Biochemist: The target is the DUF2288 domain-containing protein from Denitrificimonas caeni: MSNEISDLYAQLLGQTARMSWAEIMPIFAKGMVLWVASDQDLVAVAEQIINDDKKTISALMQQKALHNLQDEQALDFQQRDPELWAVVVAPWLIVQERQNTTSH

The starting antibody Fv, numbered sequentially along each chain, is: VH: QVQLQESGPGLVKPSETLSLTCAVSGYSISSDYIWGWIRQPPGKGLEWIGSIVLSGLTRYNPSLKSRVTISVDTSKNQFSLKLSSVTAADTAVYYCAGARVRRGSAINWGQGTLVTVSS VL: QSVLTQPPSVSAAPGQKVTISCSGSSSNIRKLSFSWYQQLPGTAPKLLIYDNNKRPSGIPDRFSGSKSGTSATLGITGLQTGDEADYYCGTTDGLIIWVFGGGTKLEIK

Folding the sequences together gives this model.
């Protein structure tokens, strides 16, 4: 059997979309935005939260690769309006800045 | 099992605001669900109006988005639709609906309520 | 915006089999899961198939679903007169957007 992506991962991947900061800001104001570091797989993190994988989530938080979006980050996003990608895992909107440059 | 029931006026005058409420039972509206509205003009197909999740994220059908507001009232376990500036073209059966976020295409439907826009 | 296309109608005799197609127009459709709904006259749509091929409790196994690339198919075997209805495919595209096909009327002759 292939160890390819799970059904849940595939569903989450299809539900991942680009959002502008203007669209995200009202959700941030309610405290409902989680930020994921750019070196993480956004969809995998969403899957781990849904599956309640406490060990993996704790490790990500200890590494500061996953946490509530901070005020300083929100100000930065408002100024730069970067390419942000998001997925919903209620009650959270999980957001990651996409790096447009690929190392060659 | 999630149960959904629409309520609101069945007759709305042109240019006024259509206002509907969906009562959710069997599950908390704070669950990991997409809550939404879909309409069906008589004899026609299904048209998605918009969706909301607990975080406050909304999406609206682009053809309607300037006139649509969807909101959640967690204290009443209800969500609502407001559609402003209605015309006869807005006459339809209106369904509220819900789906688990991880099963977002597996929609649970309300019974539907006919709203007629007429003078 | 994704568009899902269905034939406007199909027909068959009692006891026979039909298939109903649902074709997507965008490459993102390849990643998406499809559902199917039955709408009997005068009633709300009812979920028949989710996650491309899964049946909720209470749906008989003569209803089946499949997906290939950007297309989904509903199969109904052992047709009964009570199967006469409109059938819709649907998916969730991007963030919390519901997309439906135009519907297929099944006539049992």
């Amino acid at each position: 059997m292939s160890n390819e992506i799970s059904d849940l991962y595939a569903q989450l991947l299809g539900q991942t979309a680009r959002m502008s900061w203007a669209e995200i800001m009202p959700i941030f104001a309610k405290g409902m935005v989680l930020w994921v570091a750019s070196d993480q797989d956004l969809v995998a993190v969403a899957e781990q939260i849904i599956n309640d994988d406490k060990k993996t989530i704790s490790a990500l938080m200890q590494q500061k690769a996953l946490h509530n979006l901070q005020d300083e980050q929100a100000l930065d996003f408002q100024q730069r309006d970067p390419e942000l990608w998001a997925v919903v895992v209620a009650p959270w909107l999980i957001v990651q800045e996409r790096q447009n440059t690929t190392s060659h | 099992q999630v149960q959904l029931q629409e309520s609101g006026p069945g007759l709305v005058k042109p240019s006024e605001t259509l206002s509907l409420t969906c009562a959710v039972s069997g599950y908390s509206i704070s669950s990991d669900y997409i809550w939404g509205w879909i309409r069906q003009p008589p004899g026609k197909g299904l048209e998605w109006i918009g969706s909301i999740v607990l975080s406050g994220l909304t999406r609206y059908n682009p053809s309607l988005k300037s006139r649509v507001t969807i909101s959640v009232d967690t204290s009443k376990n209800q969500f609502s639709l407001k559609l402003s500036s209605v015309t006869a073209a807005d006459t339809a059966v209106y369904y509220c609906a819900g789906a688990r976020v991880r099963r977002g295409s597996a929609i649970n439907w309300g019974q539907g309520t006919l709203v007629t826009v007429s003078s | 915006q994704s568009v899902l296309t269905q034939p406007p109608s199909v027909s068959a005799a009692p006891g026979q089999k039909v298939t109903i197609s649902c074709s997507g127009s965008s490459s993102n459709i390849r990643k998406l899961s499809f559902s199917w709904y039955q709408q009997l006259p005068g009633t709300a749509p009812k979920l028949l198939i989710y996650d491309n091929n899964k049946r909720p409790s209470g749906i008989p196994d003569r209803f089946s679903g499949s997906k290939s690339g950007t297309s989904a198919t509903l199969g109904i075997t052992g047709l009964q007169t009570g199967d006469e209805a409109d059938y819709y495919c649907g998916t969730t595209d991007g963030l919390i957007i519901w997309v439906f096909g135009g519907g297929t009327k099944l006539e049992i002759k």

Structural biologist: All structures and outcomes here are computed predictions, untested by experiment.

Biochemist: The first trial makes light-chain S33T and L95R. S33 grazes target Q11, while L95 rests against target A17, M19, A86 and V87. Is the variant predicted to outperform the starting sequence?

Structural biologist: No, it is predicted to underperform badly, with no reliable binding pose. A charged arginine probably suits that hydrophobic patch poorly, though S33T may contribute.

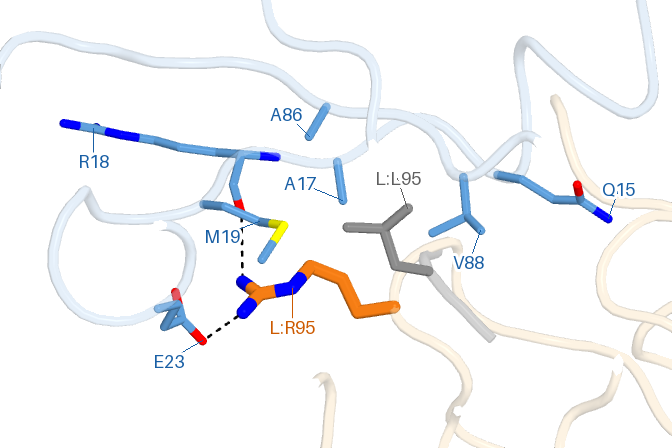
Light-chain L95R near target A17, M19 and A86, with the old side chain gray, the new one orange and target residues blue. Throughout, dashed lines are the polar contacts of just the one model drawn; only those that persist from model to model count as bonds in the text.

Biochemist: Light-chain D51T and K54L replace residues that hydrogen-bond to target Q11 and form a salt bridge with target D7, respectively. True or false: predicted binding changes very little.

Structural biologist: True, so neither is kept. T51 leans on target D7, and L54 makes no lasting contact. Both polar interactions seem dispensable.

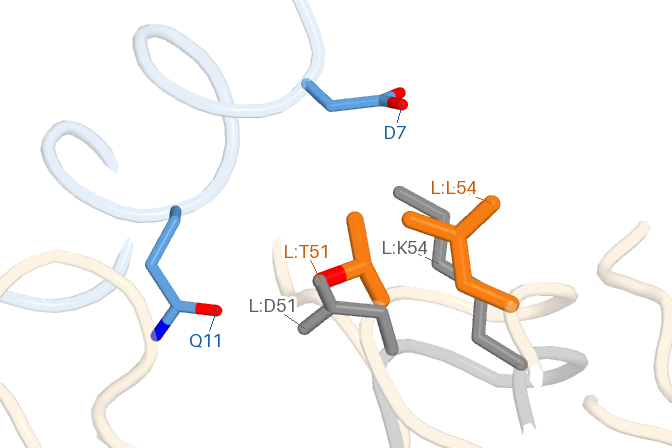
Light-chain D51T and K54L beside target D7 and Q11.

Biochemist: Light-chain D51T, at that Q11 contact, now accompanies light-chain L95H at the hydrophobic patch. Good or bad for binding?

Structural biologist: Very bad, by prediction, and no dependable pose emerges. D51T is tolerated in the previous trial, so suspicion falls on the polar histidine.

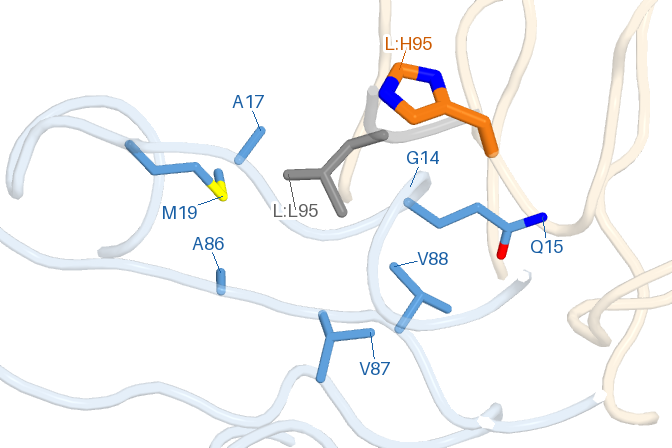
Light-chain L95H overlaid on the earlier pose, near target A17, M19 and V87.

Biochemist: Heavy-chain A106 has no stable contact, and light-chain N28 brushes target G14. Judge A106G with N28K: does predicted binding drop?

Structural biologist: Yes, it drops, and the pose becomes uncertain. Such sparse contacts don't explain why.

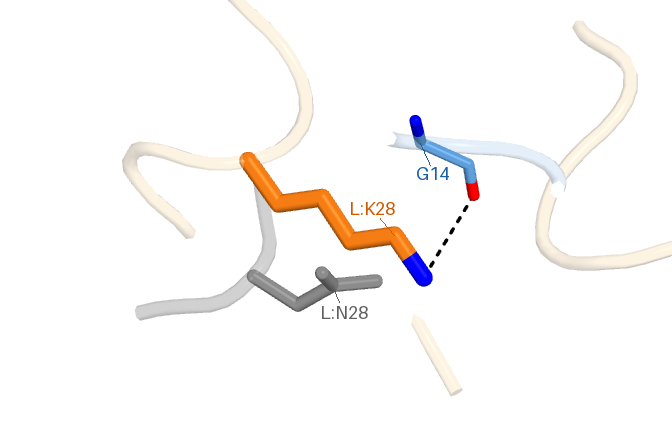
Light-chain N28K beside target G14.

Biochemist: Heavy-chain V53S alters a contact with target V88, and light-chain L95F alters the one around target A17 and M19. Together, do they make the binder less sticky?

Structural biologist: Yes, much less sticky in the prediction, with no convincing pose. Serine gives up hydrophobic surface and phenylalanine may be too bulky; either could be responsible.

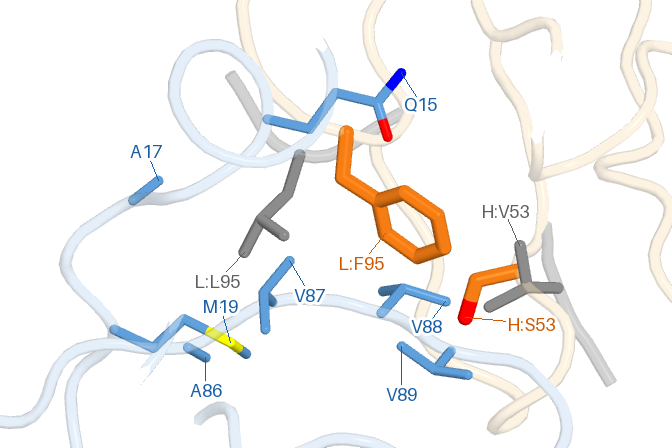
Light-chain L95F and heavy-chain V53S overlaid on the earlier pose, near target A17, M19 and V88.

Biochemist: Light-chain T92 lies against target Q15. Is it correct to say that T92E outperforms the parent sequence?

Structural biologist: No, predicted performance is on par, and it isn't kept. Glutamate only skims Q15 and some contacts elsewhere disappear, so threonine seems inessential.

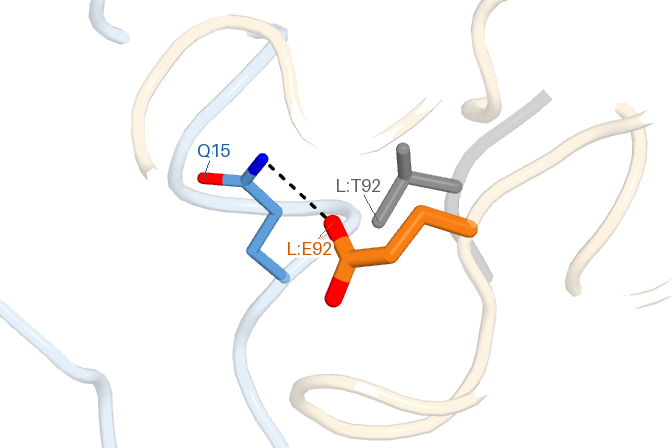
Light-chain T92E beside target Q15.

Biochemist: Heavy-chain D32 touches target A90 and hydrogen-bonds to its backbone. True or false: D32V changes binding very little.

Structural biologist: False; predicted binding deteriorates sharply, leaving no trustworthy pose. Valine's side chain cannot make that hydrogen bond, which probably matters.

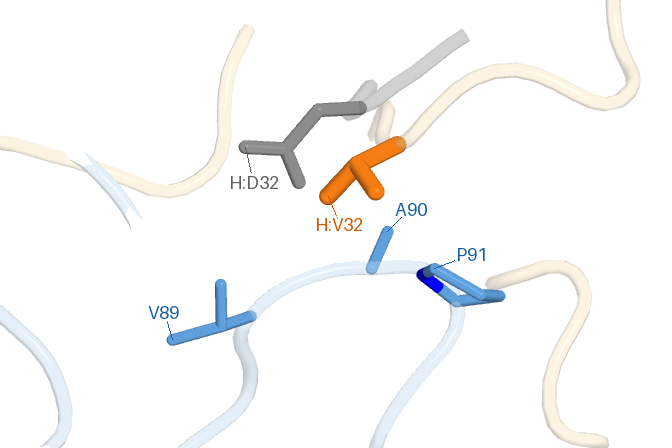
Heavy-chain D32V overlaid on the earlier pose, near target V89, A90 and P91.

Biochemist: Heavy-chain L57, in CDR-H2, sits against target M19 and I27. Good or bad for binding: L57I?

Structural biologist: Good, by prediction, and this becomes the parent sequence. Isoleucine keeps both contacts and adds target L93, while heavy-chain L54 settles onto target V88 and A90. Branching nearer the backbone may fit this hydrophobic surface better.

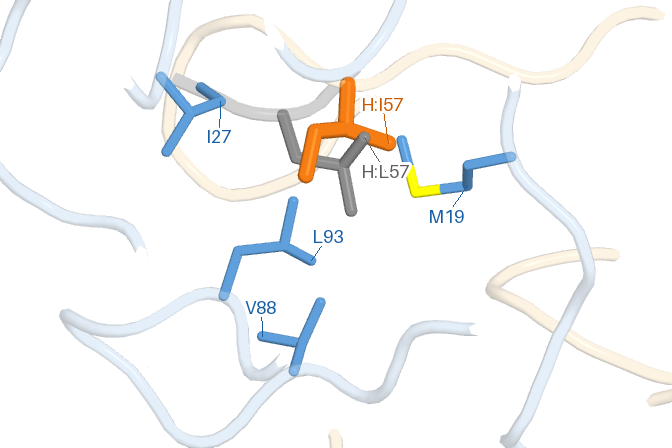
Heavy-chain L57I among target M19, I27, V88 and L93.

Biochemist: Heavy-chain S31 just reaches target A90. Judge S31F: does binding drop?

Structural biologist: Yes, predicted binding drops steeply, and the binder has no clear placement. There may be no room for an aromatic ring beside that target loop.

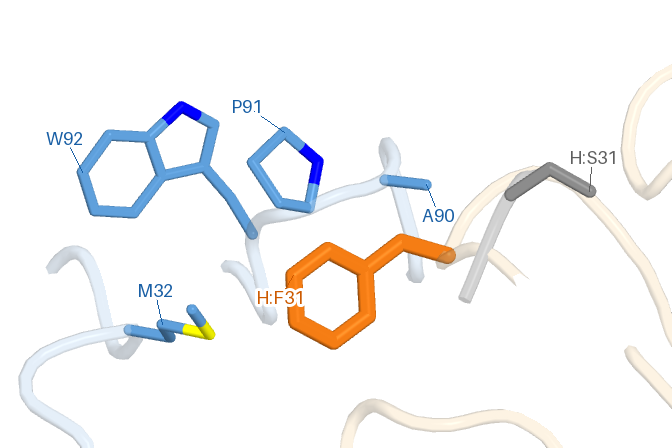
Heavy-chain S31F overlaid on the earlier pose, near target A90, P91 and W92.

Biochemist: Heavy-chain G56 grazes target I27, and light-chain K31 grazes target A10. With G56V and K31G, does the binder become less sticky?

Structural biologist: No, it is predicted to become much stickier, and both mutations carry forward. V56 presses against I27, while G31 brushes target G14. Neighboring light-chain R30 gains hydrogen bonds to the backbone of target L13 and T16. Added hydrophobic contact, a more flexible CDR-L1, or both could account for the gain.

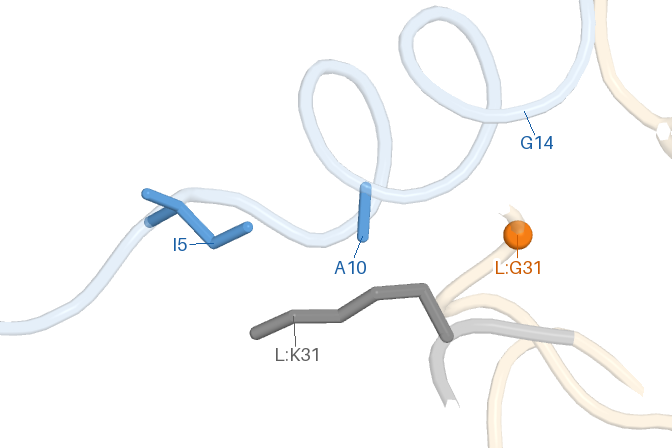
Light-chain K31G near target A10 and G14.

Biochemist: Heavy-chain L54 contacts target I27, V88, A90 and P91. Heavy-chain V101 touches V88 too, and its backbone bonds to target Q15. Does L54V with V101L outperform the parent sequence?

Structural biologist: No, it is predicted to underperform by a wide margin. L101 preserves those contacts, but V54 loses its hold, suggesting that valine is too short there.

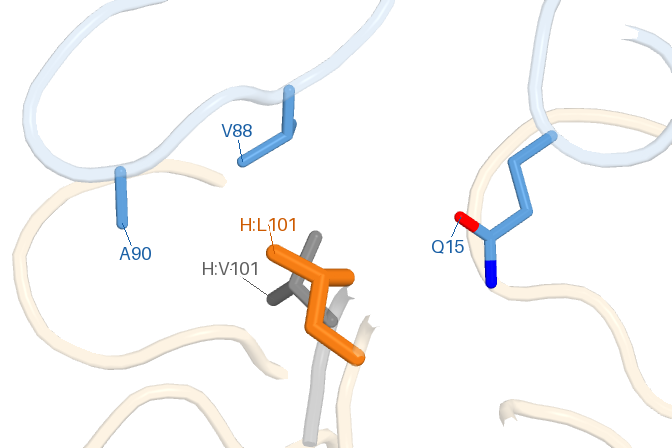
Heavy-chain V101L near target Q15, V88 and A90.

Biochemist: In CDR-H3, heavy-chain R102 leans on target I50, while A106 makes no lasting contact. True or false: R102Q with A106G changes binding very little.

Structural biologist: False; predicted binding improves, and both join the parent sequence. Q102 nestles among target L8, Q11, L12 and I50, hydrogen-bonding to target Q15 and the V88 backbone. Heavy-chain R103 and S105 gain hydrogen bonds to target N51 and Q11, respectively. Smaller, neutral glutamine probably fits this partly hydrophobic pocket better, though glycine may help the loop adjust.

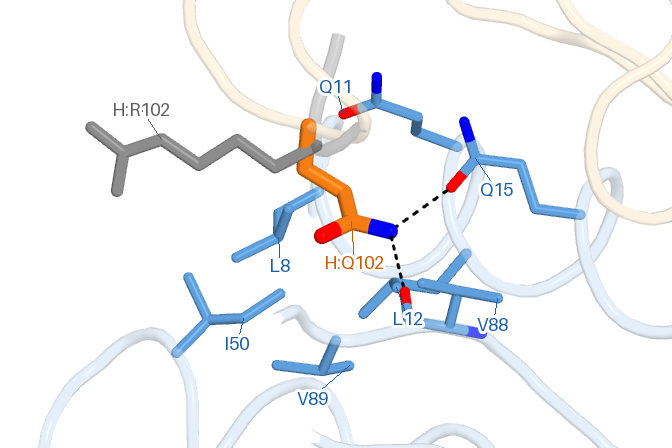
Heavy-chain R102Q among target L8, Q11, L12, Q15, I50 and V88.

Biochemist: Besides bonding to target N51, heavy-chain R103 lies against target I50. Good or bad for binding: R103L?

Structural biologist: Very bad, the prediction says. Leucine merely brushes target Q11, and heavy-chain Q102 loses much of its packing. Arginine's reach and polar tip may help keep its neighbor seated.

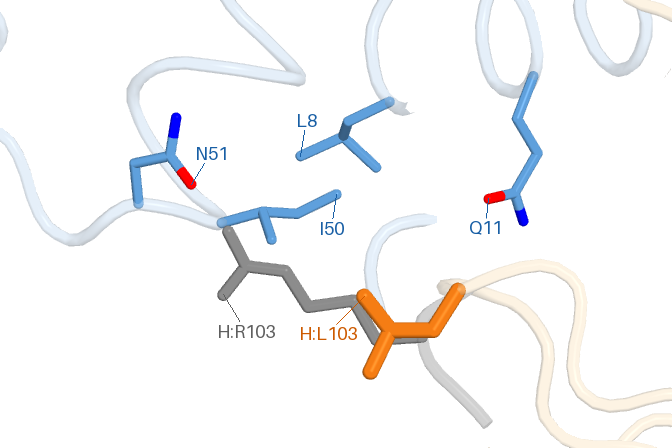
Heavy-chain R103L near target Q11, I50 and N51.

Biochemist: Heavy-chain I57L and Q102R restore the original residues at the target's M19, I27 and L93 surface and in its pocket by L12. Judge this variant: does binding drop?

Structural biologist: Yes, predicted binding drops heavily. L57 keeps those contacts, but R102 retains only target I50, so losing glutamine is the likelier cause.

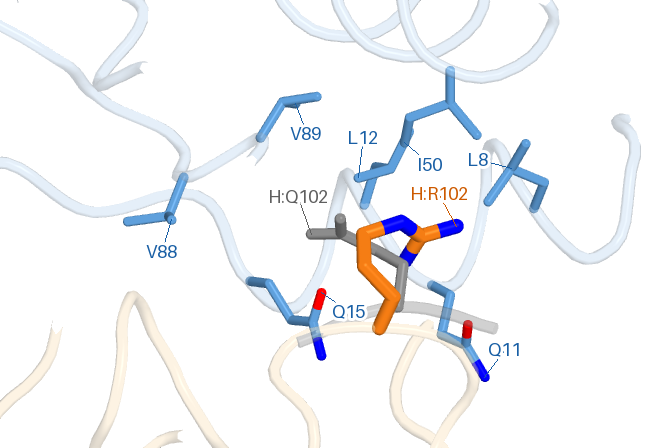
Heavy-chain Q102R among target L8, L12, Q15 and I50.

Biochemist: Heavy-chain I57L, on that same surface, now comes with heavy-chain S105N, where serine bonds to target Q11. Does the binder become less sticky?

Structural biologist: No, it is predicted to be about equally sticky, so the parent sequence stays. L57 loses target L93, and N105 only skims target Q11 and Q15. Leucine seems acceptable in this setting, which further implicates Q102R in the previous trial.

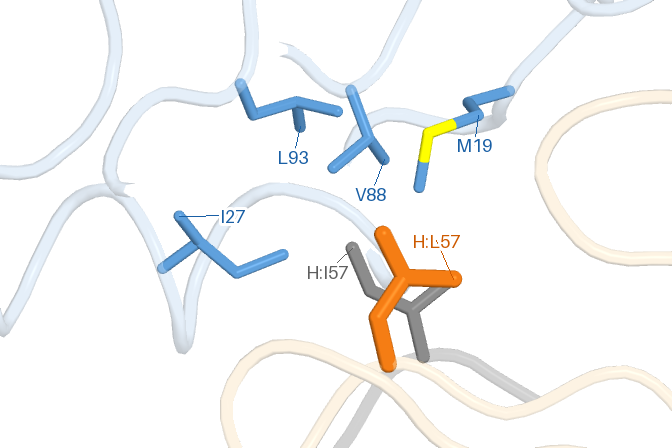
Heavy-chain I57L near target M19, I27 and L93.

Biochemist: Heavy-chain Q102 fills its pocket, while light-chain L95 touches target A17, M19 and V88 and shares a backbone hydrogen bond with target Q15. Does Q102R with L95I outperform the parent sequence?

Structural biologist: No, its predicted binding is far weaker, without a credible pose. Q102R is already suspect, so isoleucine's own effect is unclear.

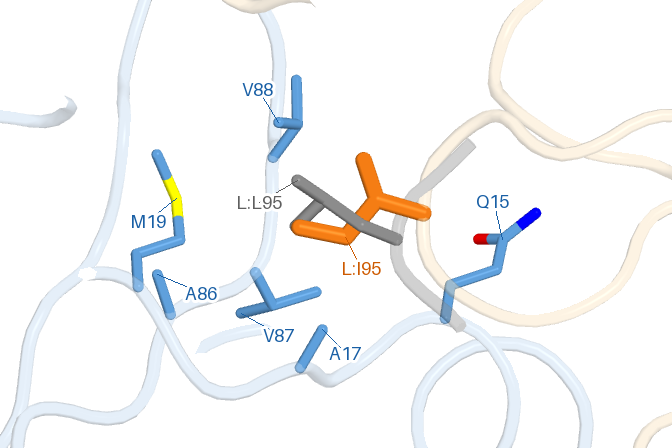
Light-chain L95I near target Q15, A17, M19 and V88.

Biochemist: Heavy-chain L54 spans target I27, V88, A90 and P91, and light-chain L32 lightly touches target A10. True or false: L54V with L32I changes binding very little.

Structural biologist: False; predicted binding deteriorates greatly. I32 sits more firmly against A10, but V54 again loses contact, and other CDR-H2 contacts slip. The repetition suggests that leucine's length matters.

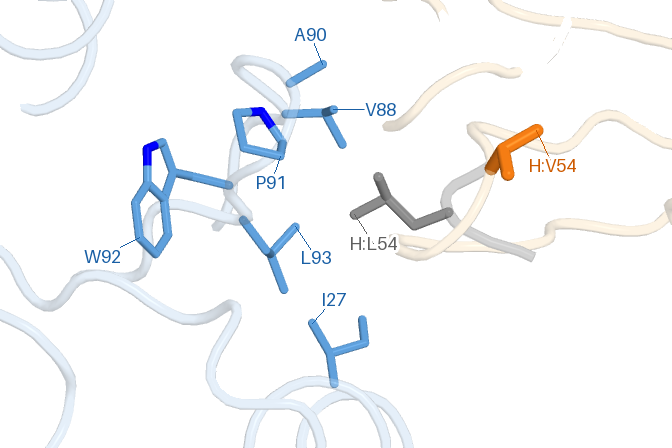
Heavy-chain L54V near target I27, V88, A90 and P91.

Biochemist: Heavy-chain R59 forms a salt bridge with target E23 and bonds to the target's R18 backbone. Light-chain D51 now has no stable contact. Good or bad for binding: R59Y with D51E?

Structural biologist: Very bad, as modelled, with no settled pose. Tyrosine cannot replace the charge pairing, a plausible cause, although D51E isn't ruled out.

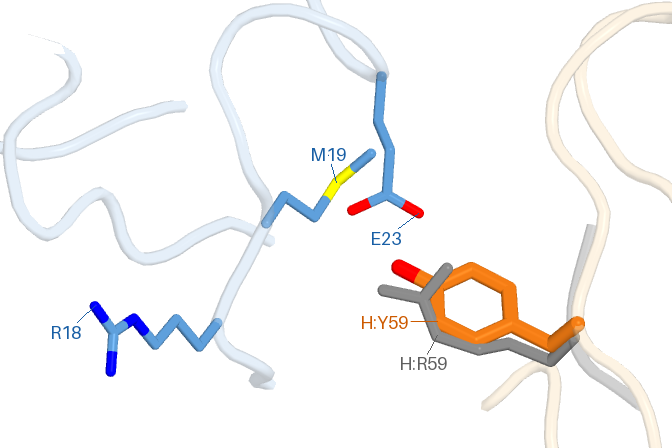
Heavy-chain R59Y overlaid on the earlier pose, near target R18, M19 and E23.

Biochemist: Which design comes out best overall?

Structural biologist: The one carrying heavy-chain G56V, L57I, R102Q and A106G with light-chain K31G. It has a confidently modelled interface and is predicted to bind far better than the start: VH: QVQLQESGPGLVKPSETLSLTCAVSGYSISSDYIWGWIRQPPGKGLEWIGSIVLSVITRYNPSLKSRVTISVDTSKNQFSLKLSSVTAADTAVYYCAGARVQRGSGINWGQGTLVTVSS VL: QSVLTQPPSVSAAPGQKVTISCSGSSSNIRGLSFSWYQQLPGTAPKLLIYDNNKRPSGIPDRFSGSKSGTSATLGITGLQTGDEADYYCGTTDGLIIWVFGGGTKLEIK

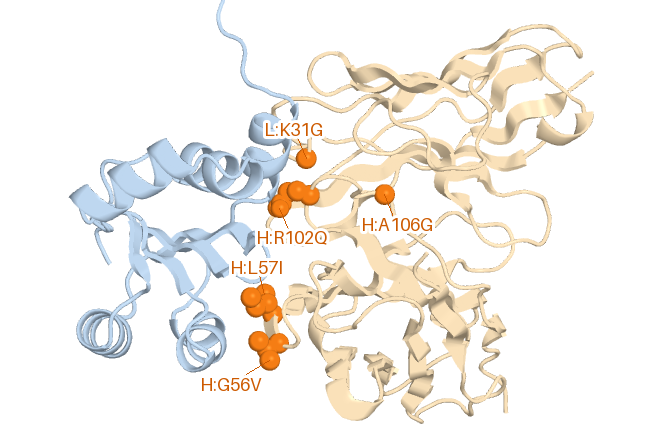
The final complex, with the target pale blue, the binder pale orange and the mutated side chains as orange spheres.

Biochemist: So what does this target want from a binder?

Structural biologist: The predictions favor well-fitted aliphatic side chains over the target's hydrophobic surface around M19, I27 and V88. These are heavy-chain V53, L54, V56 and isoleucine or perhaps leucine at 57, plus light-chain L95.

They also favor particular polar partners on the heavy chain: neutral Q102 in the pocket by target L12 and Q15, R103 reaching target N51, and positive R59 facing target E23. The starting polar contacts of light-chain D51 and K54 appear to matter less.

On the heavy chain, the predictions argue against phenylalanine at 31, valine at 32 and leucine at 103, each tried alone. With less certainty, because the mutations come in pairs, they also discourage shortening heavy-chain L54, restoring heavy-chain R102, removing the charge of heavy-chain R59, or putting a charged or aromatic residue in place of light-chain L95.